Mutations in a minibinder designed against an aspartyl protease

The target is an aspartyl protease from unclassified Deltaproteobacteria, possibly a single domain of the full protein.

Target sequence: MADHPYRLDGELIIISVKLRGKLGSYNGKFVLDTGSSAIIIDHEIASDLGYSAKDGIGFSTVRSAVGKEKGYRLQIESIESLGQKTGSIEVRCHDLKEQGVEGLIGMSFLKQFKWCVDPEKQIISVK

Starting minibinder: SAELEKEAIDIAFDQMVEKFKAKGYDLDSEGAYDIEEVPNTPENNALLAEGMKELEAILKKLLEEANQ

Here is the predicted structure of the unmutated complex.
Amino acid sequence: MADHPYRLDGELIIISVKLRGKLGSYNGKFVLDTGSSAIIIDHEIASDLGYSAKDGIGFSTVRSAVGKEKGYRLQIESIESLGQKTGSIEVRCHDLKEQGVEGLIGMSFLKQFKWCVDPEKQIISVK
Amino acid sequence: SAELEKEAIDIAFDQMVEKFKAKGYDLDSEGAYDIEEVPNTPENNALLAEGMKELEAILKKLLEEANQ
């Protein structure tokens, strides 16, 4: 069992992530979002990892207040967060400038282990 | 660049939307379908794959024009 402190940005839970791609790694701060099925990253982070839209394995869309935002699906080498590492994982790459976040960690990652949020201590406990 | 990537994605996606609209799938911003809801058939997968190839071609052209 391990406890991982998190930070708040307003009401958003922010956790540290490490992404690895073909040109190296990126250490980011992502929103923990159980309402998302996917891992979503800003398209410029994909560029820092050595990818571009031509490396995508398909199109991706996300809905916002202004309509569908277009992006692409991408397979990266790994993601690590909350002491857990998953290799060969799919992410969705989008322009997240309007959202003002680097990325979101959704259920595709979170479903793989048991975790709980303690808001009084501002920690996520992983078993 | 990231802006040229966005432009290429928009162009390629819009071309694909027209092909799927002819098949009865309205994928545009006001449409009834998300791209993830398109049935996984060989024909639909071929159209999606063609869209990704077109994205690559458009991006290459935009990058060449930007380097002139």
């Amino acid at each position: 069992m391990a406890d991982h402190p998190y930070r708040l940005d307003g009401e958003l839970i922010i956790i540290s992530v490490k992404l690895r791609g073909k040109l190296g790694s990126y250490n980011g701060k992502f929103v923990l979002d159980t309402g998302s099925s996917a891992i979503i990253i800003d398209h410029e982070i994909a560029s820092d990892l050595g990818y571009s839209a031509k490396d995508g394995i398909g199109f991706s869309t996300v809905r916002s207040a202004v309509g569908k935002e277009k992006g692409y699906r991408l397979q990266i080498e790994s993601i690590e967060s909350l002491g857990q590492k998953t290799g060969s994982i799919e992410v969705r790459c989008h322009d997240l400038k309007e959202q003002g976040v680097e990325g979101l960690i959704g259920m595709s990652f979170l479903k793989q282990f048991k975790w709980c949020v303690d808001p009084e201590k501002q920690i996520i406990s992983v078993k | 660049s990231a802006e040229l990537e966005k432009e290429a994605i928009d162009i390629a996606f819009d071309q694909m939307v027209e092909k799927f609209k002819a098949k009865g799938y309205d994928l545009d911003s006001e449409g009834a379908y998300d791209i993830e809801e398109v049935p996984n058939t060989p024909e639909n997968n071929a159209l999606l794959a063609e869209g990704m190839k077109e994205l690559e071609a458009i991006l290459k052209k935009l990058l060449e024009e930007a380097n002139q």

All structures and outcomes described here are computational predictions, and none has been measured in an experiment.

Mutant 1. The binder receives I9V and L59P. I9, in helix 1, rests against target A53, K70 and G71, while L59, in helix 2, only grazes target K54. The mutant scores below the starting design, which remains the current lead. V9 keeps K70 and G71 but no longer reaches A53, P59 has no stable contact, and binder D10 loses its salt bridge to target K70. A shorter side chain may underfill the site and proline may distort the helix, but the two effects cannot be separated.

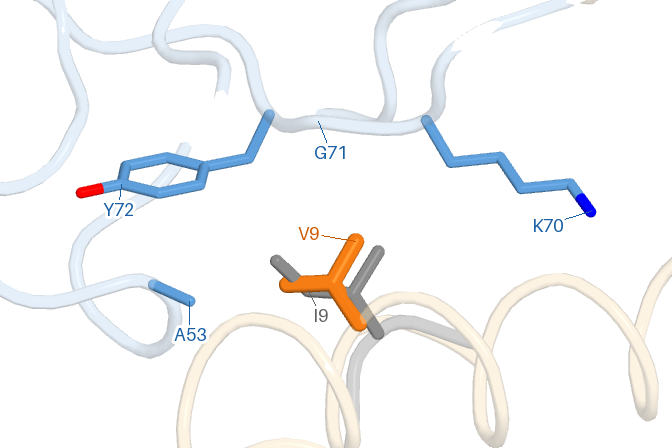
I9V beside target A53, K70, G71 and Y72, with the old side chain in gray, the new one in orange and target residues in blue. Dashes in these pictures mark polar contacts in a single prediction; the text counts only contacts that most of the models share.

Mutant 2. E56A shortens a glutamate in binder helix 2 that lies against target K54. The predicted effect is neutral, and the mutation is not kept. Alanine still touches K54, which suggests that the glutamate's charge adds little despite the neighboring lysine.

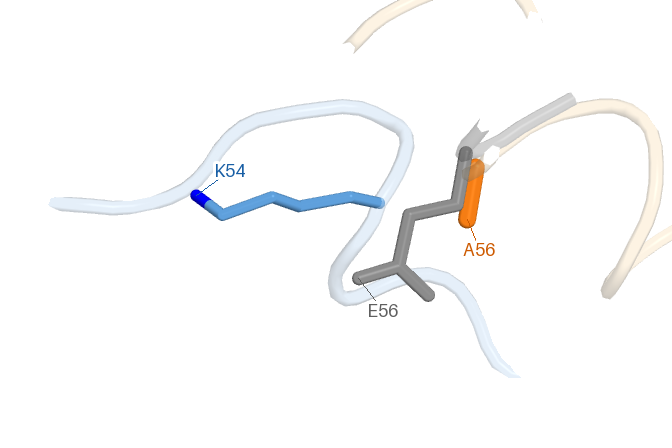
E56A beside target K54.

Mutant 3. E5I replaces a glutamate in binder helix 1 that contacts target S52 and A53 and hydrogen bonds to the A53 backbone. This mutant ranks far lower than the current lead and is discarded. I5 merely brushes target H43 and A53. Nearby, binder K6 loses its packing against H43, and binder I9 loses A53. A branched, nonpolar side chain seems to fit this spot poorly, unsettling the neighboring part of the helix.

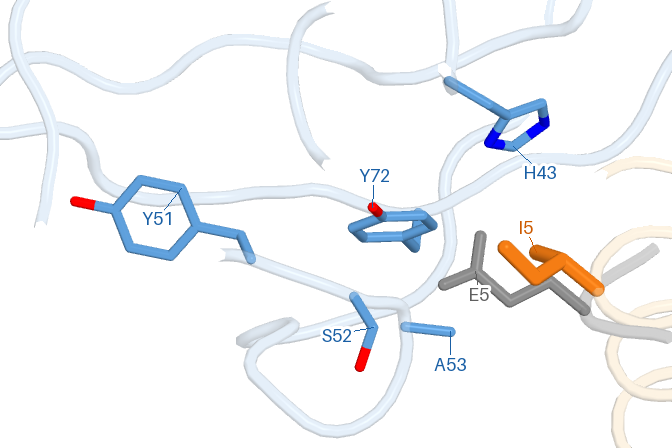
E5I with target H43, Y51, S52, A53 and Y72.

Mutant 4. E36I alters the binder loop, where E36 hydrogen bonds to target T61 and forms a salt bridge with target R92. The mutation is expected to hurt and is dropped. Isoleucine can make neither interaction and finds no lasting partner. The loop's other contacts shift: binder I35 trades target F59 for R92, and binder D34 loses its salt bridge to target R63. The glutamate probably anchors the loop to this polar patch.

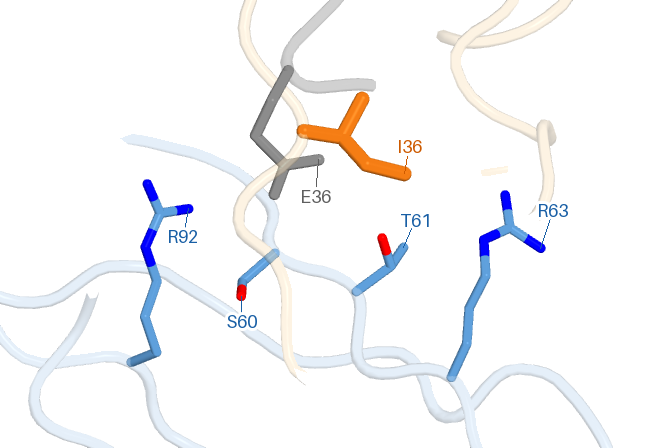
E36I with target S60, T61, R63 and R92.

Mutant 5. E3Y places an aromatic ring in binder helix 1, at a position with no persistent target contact. The mutant ranks level with the current lead, which stays in place. Y3 also fails to engage the target, so the larger side chain apparently has nothing to work with.

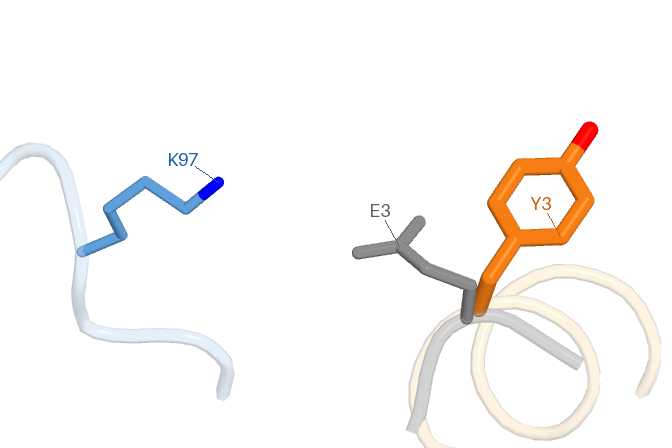
E3Y and target K97.

Mutant 6. F13Y adds a hydroxyl to a ring in binder helix 1 that sits against target F59, T61 and K70. The mutant outperforms the starting design in silico and becomes the current lead. Y13 touches the same residues, so the contacts alone do not explain the gain. Tyrosine may suit a site that combines an aromatic neighbor with polar ones, although no new hydrogen bond appears in this model.

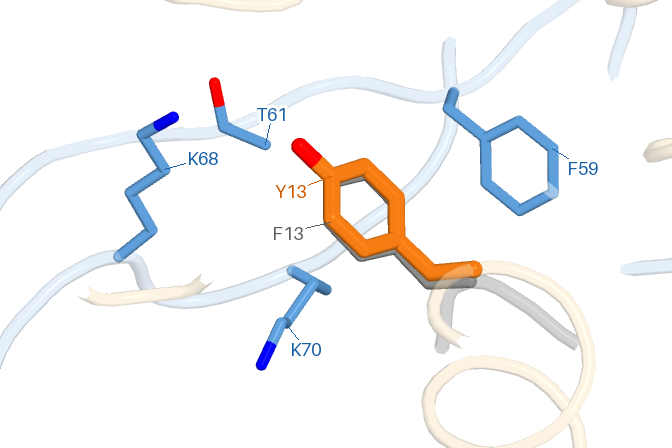
F13Y among target F59, T61, K68 and K70.

Mutant 7. S29G and E30D both fall in the binder loop. S29 lightly touches target R63, G67, K68 and K70, and E30 has no regular partner. The pair scores about the same as the current lead and is not retained. Neither new residue holds a target contact. Binder Y13 exchanges its packing against target T61 for a hydrogen bond and binder D14 gains a salt bridge to target K70, while binder L27 loses its backbone hydrogen bond to target K68. Such gains and losses may offset one another.

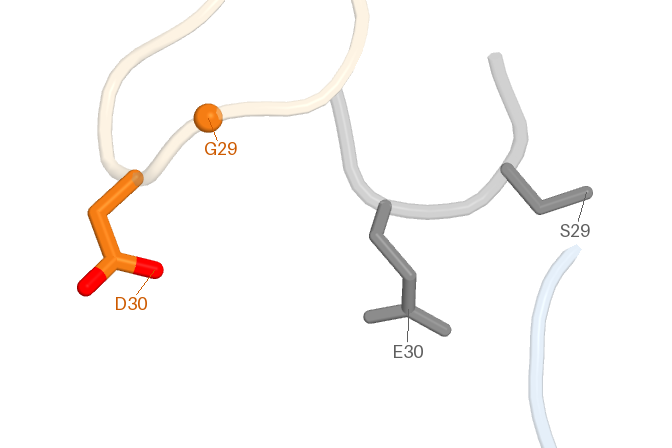
S29G and E30D, with the old binder laid onto the new pose and no target residue close enough to be drawn.

Mutant 8. E30F puts a large hydrophobic side chain on the binder loop, replacing a glutamate that stays clear of the target. The ranking is essentially unchanged, so E30 remains. F30 does reach target V66 and G67, but binder E36 loses its hydrogen bond to target T61. The added packing may be too peripheral to matter, or may be canceled by that loss.

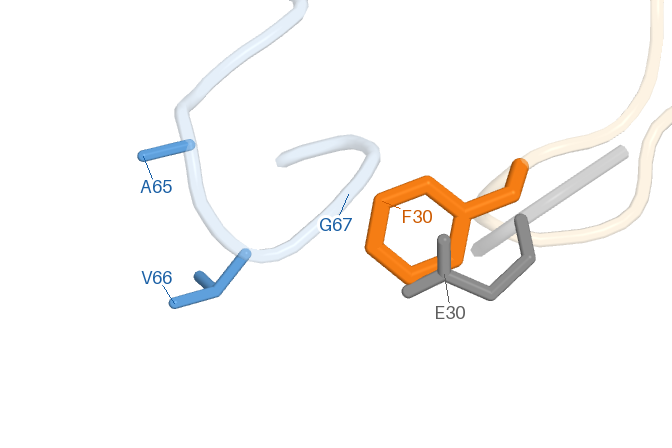
E30F near target A65, V66 and G67.

Mutant 9. A2D and D10Q both modify binder helix 1, where A2 skims target H43 and E44 and D10 now makes only slight contact with target K70. Their combined predicted effect is negative, and both are set aside. D2 presses against H43 and E44, bringing two negative charges close together. Q10 lies against K70 but cannot form a salt bridge, and binder E36 again loses its hydrogen bond to target T61. Charge repulsion is a plausible cause, though neither mutation is tested alone.

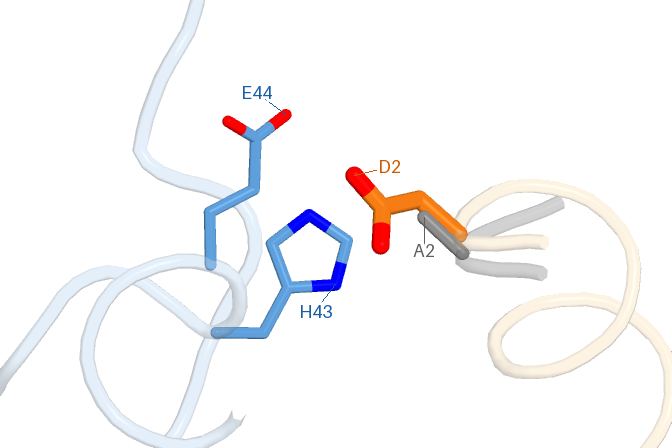
A2D beside target H43 and E44.

Mutant 10. E5L is combined with L48I. Binder E5 contacts target S52 and A53, with a hydrogen bond to the A53 backbone, and L48, in helix 2, just reaches target F59. The mutant scores on a par with the current lead and is not adopted. L5 lies against target H43 instead, and binder K6 and I9 lose their packing with target H43 and A53, respectively. I48 only grazes target G58 and F59, while binder I35 picks up target S60. The contacts do not make clear why the losses cost so little.

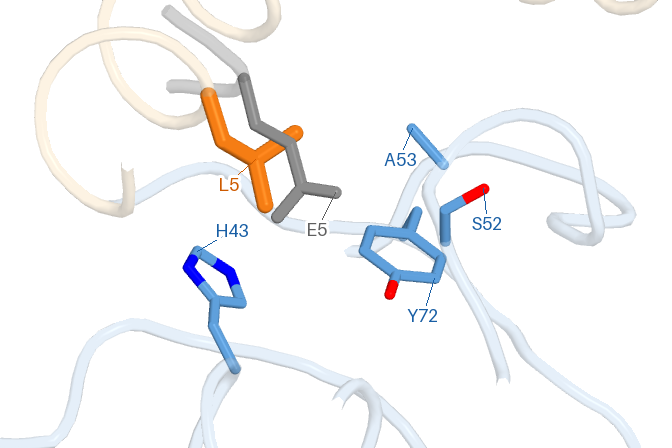
E5L with target H43, S52, A53 and Y72.

Mutant 11. I9M introduces a longer, more flexible side chain into binder helix 1, where I9 now touches target A53 and K70. The predicted effect is strongly negative, and I9 stays. M9 spreads across target F59, K70, G71 and Y72 but leaves A53. Binder K6 stops packing against target H43 and D95, as does binder E36 against target R92. Methionine may shift the helix as it fits in, so a wider reach need not mean a better fit.

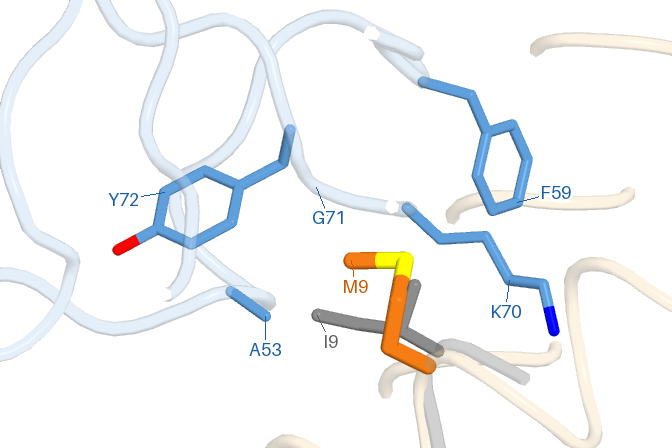
I9M among target A53, F59, K70, G71 and Y72.

Mutant 12. I35V trims a binder loop residue that rests on target F59. It is expected neither to help nor to hurt, and the current lead is unchanged. V35 keeps F59 and also touches target S60, suggesting that either branched hydrophobic residue serves here.

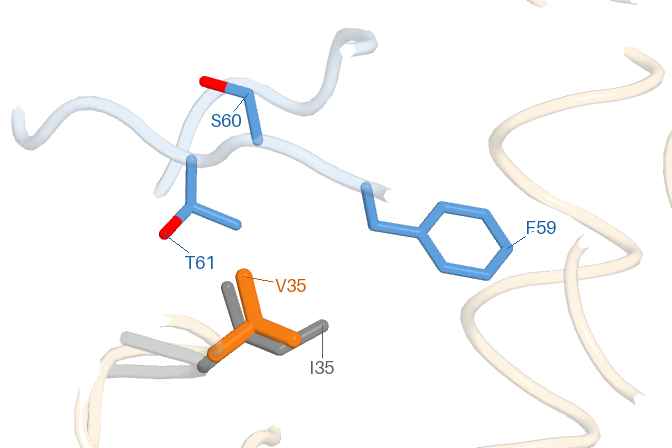
I35V with target F59, S60 and T61.

Mutant 13. A12L accompanies E36D. A12, in binder helix 1, touches target F59, while E36 in the loop hydrogen bonds to target T61 and lies against target R92 in a salt bridge. Together the mutations underperform in silico and are dropped. L12 still contacts F59. D36 keeps its bonds to T61 and R92 and adds target S60, the T61 backbone and target R73, including a salt bridge to R73. Elsewhere, binder I9 moves from target K70 to Y72, and binder D28 loses its backbone hydrogen bond to target K68. The shorter acid may pull the loop out of position, or leucine may crowd F59, but the pair cannot distinguish these causes.

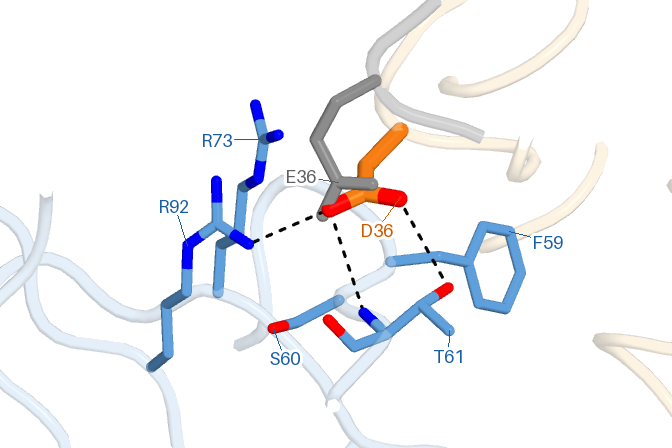
E36D with target F59, S60, T61, R73 and R92.

Mutant 14. E5L is now made alone, removing the binder glutamate that touches target S52 and hydrogen bonds to the backbone of target A53. It scores far below the current lead and is discarded. L5 again lies against target H43, binder I9 loses target A53, and binder K6 loses its packing with both H43 and target D95. As with isoleucine, a nonpolar residue here seems to disturb its neighbors. Comparison with mutant 10 suggests that L48I offsets the penalty, though the contacts do not show how.

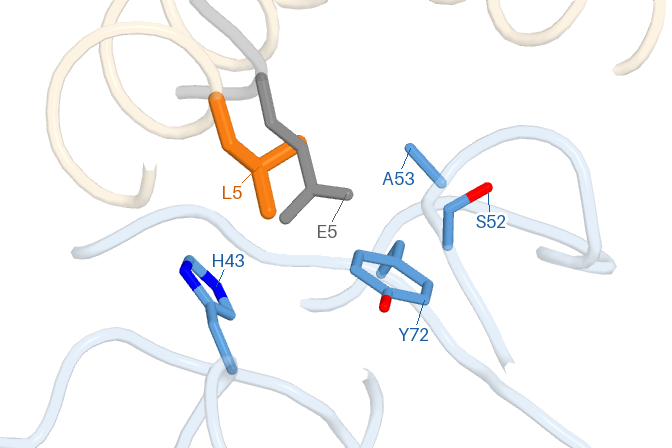
E5L as a single mutation, with target H43, S52, A53 and Y72.

Mutant 15. E56R reverses the charge of the binder helix 2 residue that lies against target K54. The mutant ranks higher and takes over as the current lead, carrying F13Y with it. R56 still touches K54 and adds hydrogen bonds to the backbone of target K54 and G56, while binder L55 gains contact with target F59. Arginine's long reach and hydrogen bond donors, which alanine and glutamate side chains lack, probably outweigh any repulsion from the lysine. Binder E5 loses its hydrogen bond to target A53, so that bond appears dispensable here.

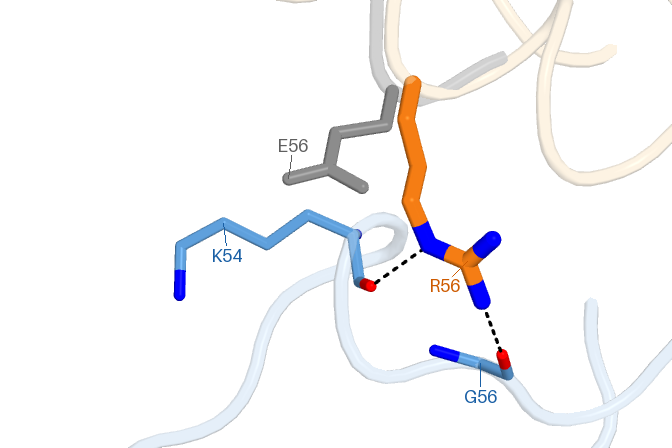
E56R beside target K54 and G56.

Mutant 16. E5M is paired with M52H. Binder E5 still touches target S52 and A53, and M52, in helix 2, covers target G56, G58 and F59. The pair is expected to hurt badly, and neither mutation is kept. M5 retains S52 and A53 and extends to target H43 and Y72. H52 stays against G56 and G58 and hydrogen bonds to the G56 backbone, but gives up F59, and binder L55 loses target A53. Reduced hydrophobic cover on F59 and another nonpolar residue at binder position 5 could each contribute.

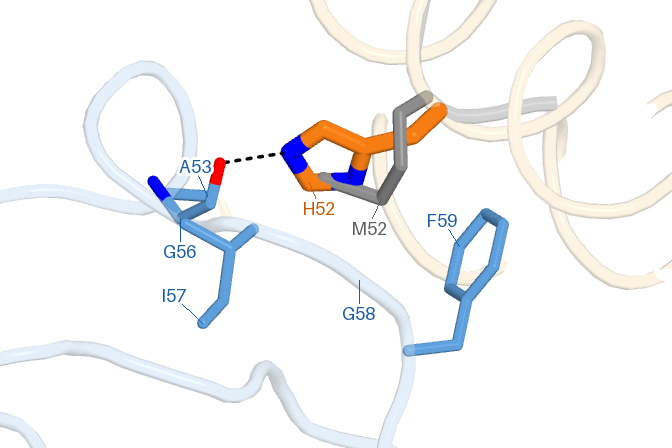
M52H with target A53, G56, I57, G58 and F59.

Mutant 17. M16L and D28A are made together. M16, in binder helix 1, contacts target F59, and D28, in the loop, hydrogen bonds to target K68 through its backbone. The predicted effect is positive, and the mutant becomes the current lead. L16 and A28 preserve those contacts, and binder A32 gains a backbone hydrogen bond to target R63. Leucine may sit more snugly against F59, or alanine may let the loop settle differently, but neither can be credited alone.

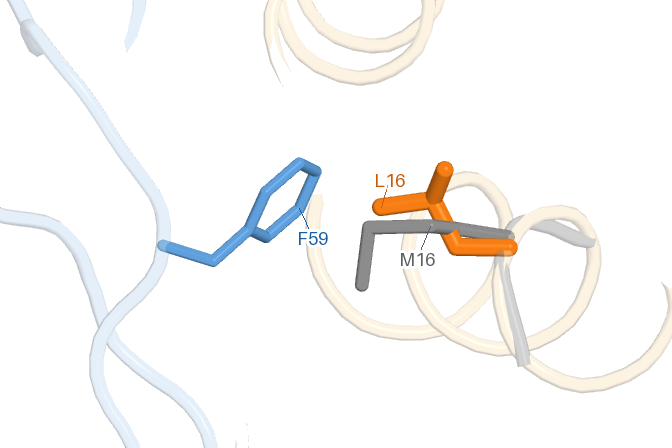
M16L against target F59.

The best design overall is mutant 17, which carries F13Y, M16L, D28A and E56R. It ranks far higher than the starting design, and its interface is predicted with confidence.

Final minibinder: SAELEKEAIDIAYDQLVEKFKAKGYDLASEGAYDIEEVPNTPENNALLAEGMKELRAILKKLLEEANQ

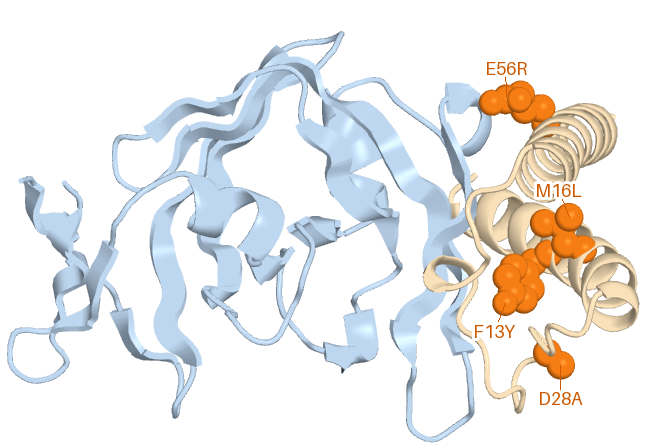
The final complex, with the target in pale blue, the binder in pale orange and the side chains that differ from the start as orange spheres.

Against this target, the predictions favor a hydrophobic cluster around target F59, supplied by binder A12, Y13, L16, I35, M52 and L55. Tyrosine is preferred to phenylalanine at binder position 13, where the ring also meets target T61 and K70, and valine is tolerated at position 35. Helix 1 does best with isoleucine at position 9, against target A53, K70 and G71, and glutamate at position 5, beside target S52 and A53. Binder K6 and D10 add salt bridges to target D95 and K70.

Around that core, the predictions favor polar contacts. The binder loop uses its backbone to hold target K68 and R63, with D34 also pairing with R63, and glutamate is the preferred residue at position 36 for target T61 and R92. In helix 2, arginine at position 56 reaches the backbone of target K54 and G56.

The clearest substitutions to avoid are isoleucine or leucine alone at binder position 5, methionine at position 9 and isoleucine at position 36. Proline in helix 2, histidine at position 52 and an acid next to target E44 are also suspect, although each appears only in a double mutant. Aromatic residues at binder positions 3 and 30 bring no predicted benefit, and extra contacts alone are a poor guide when they come at the expense of existing ones.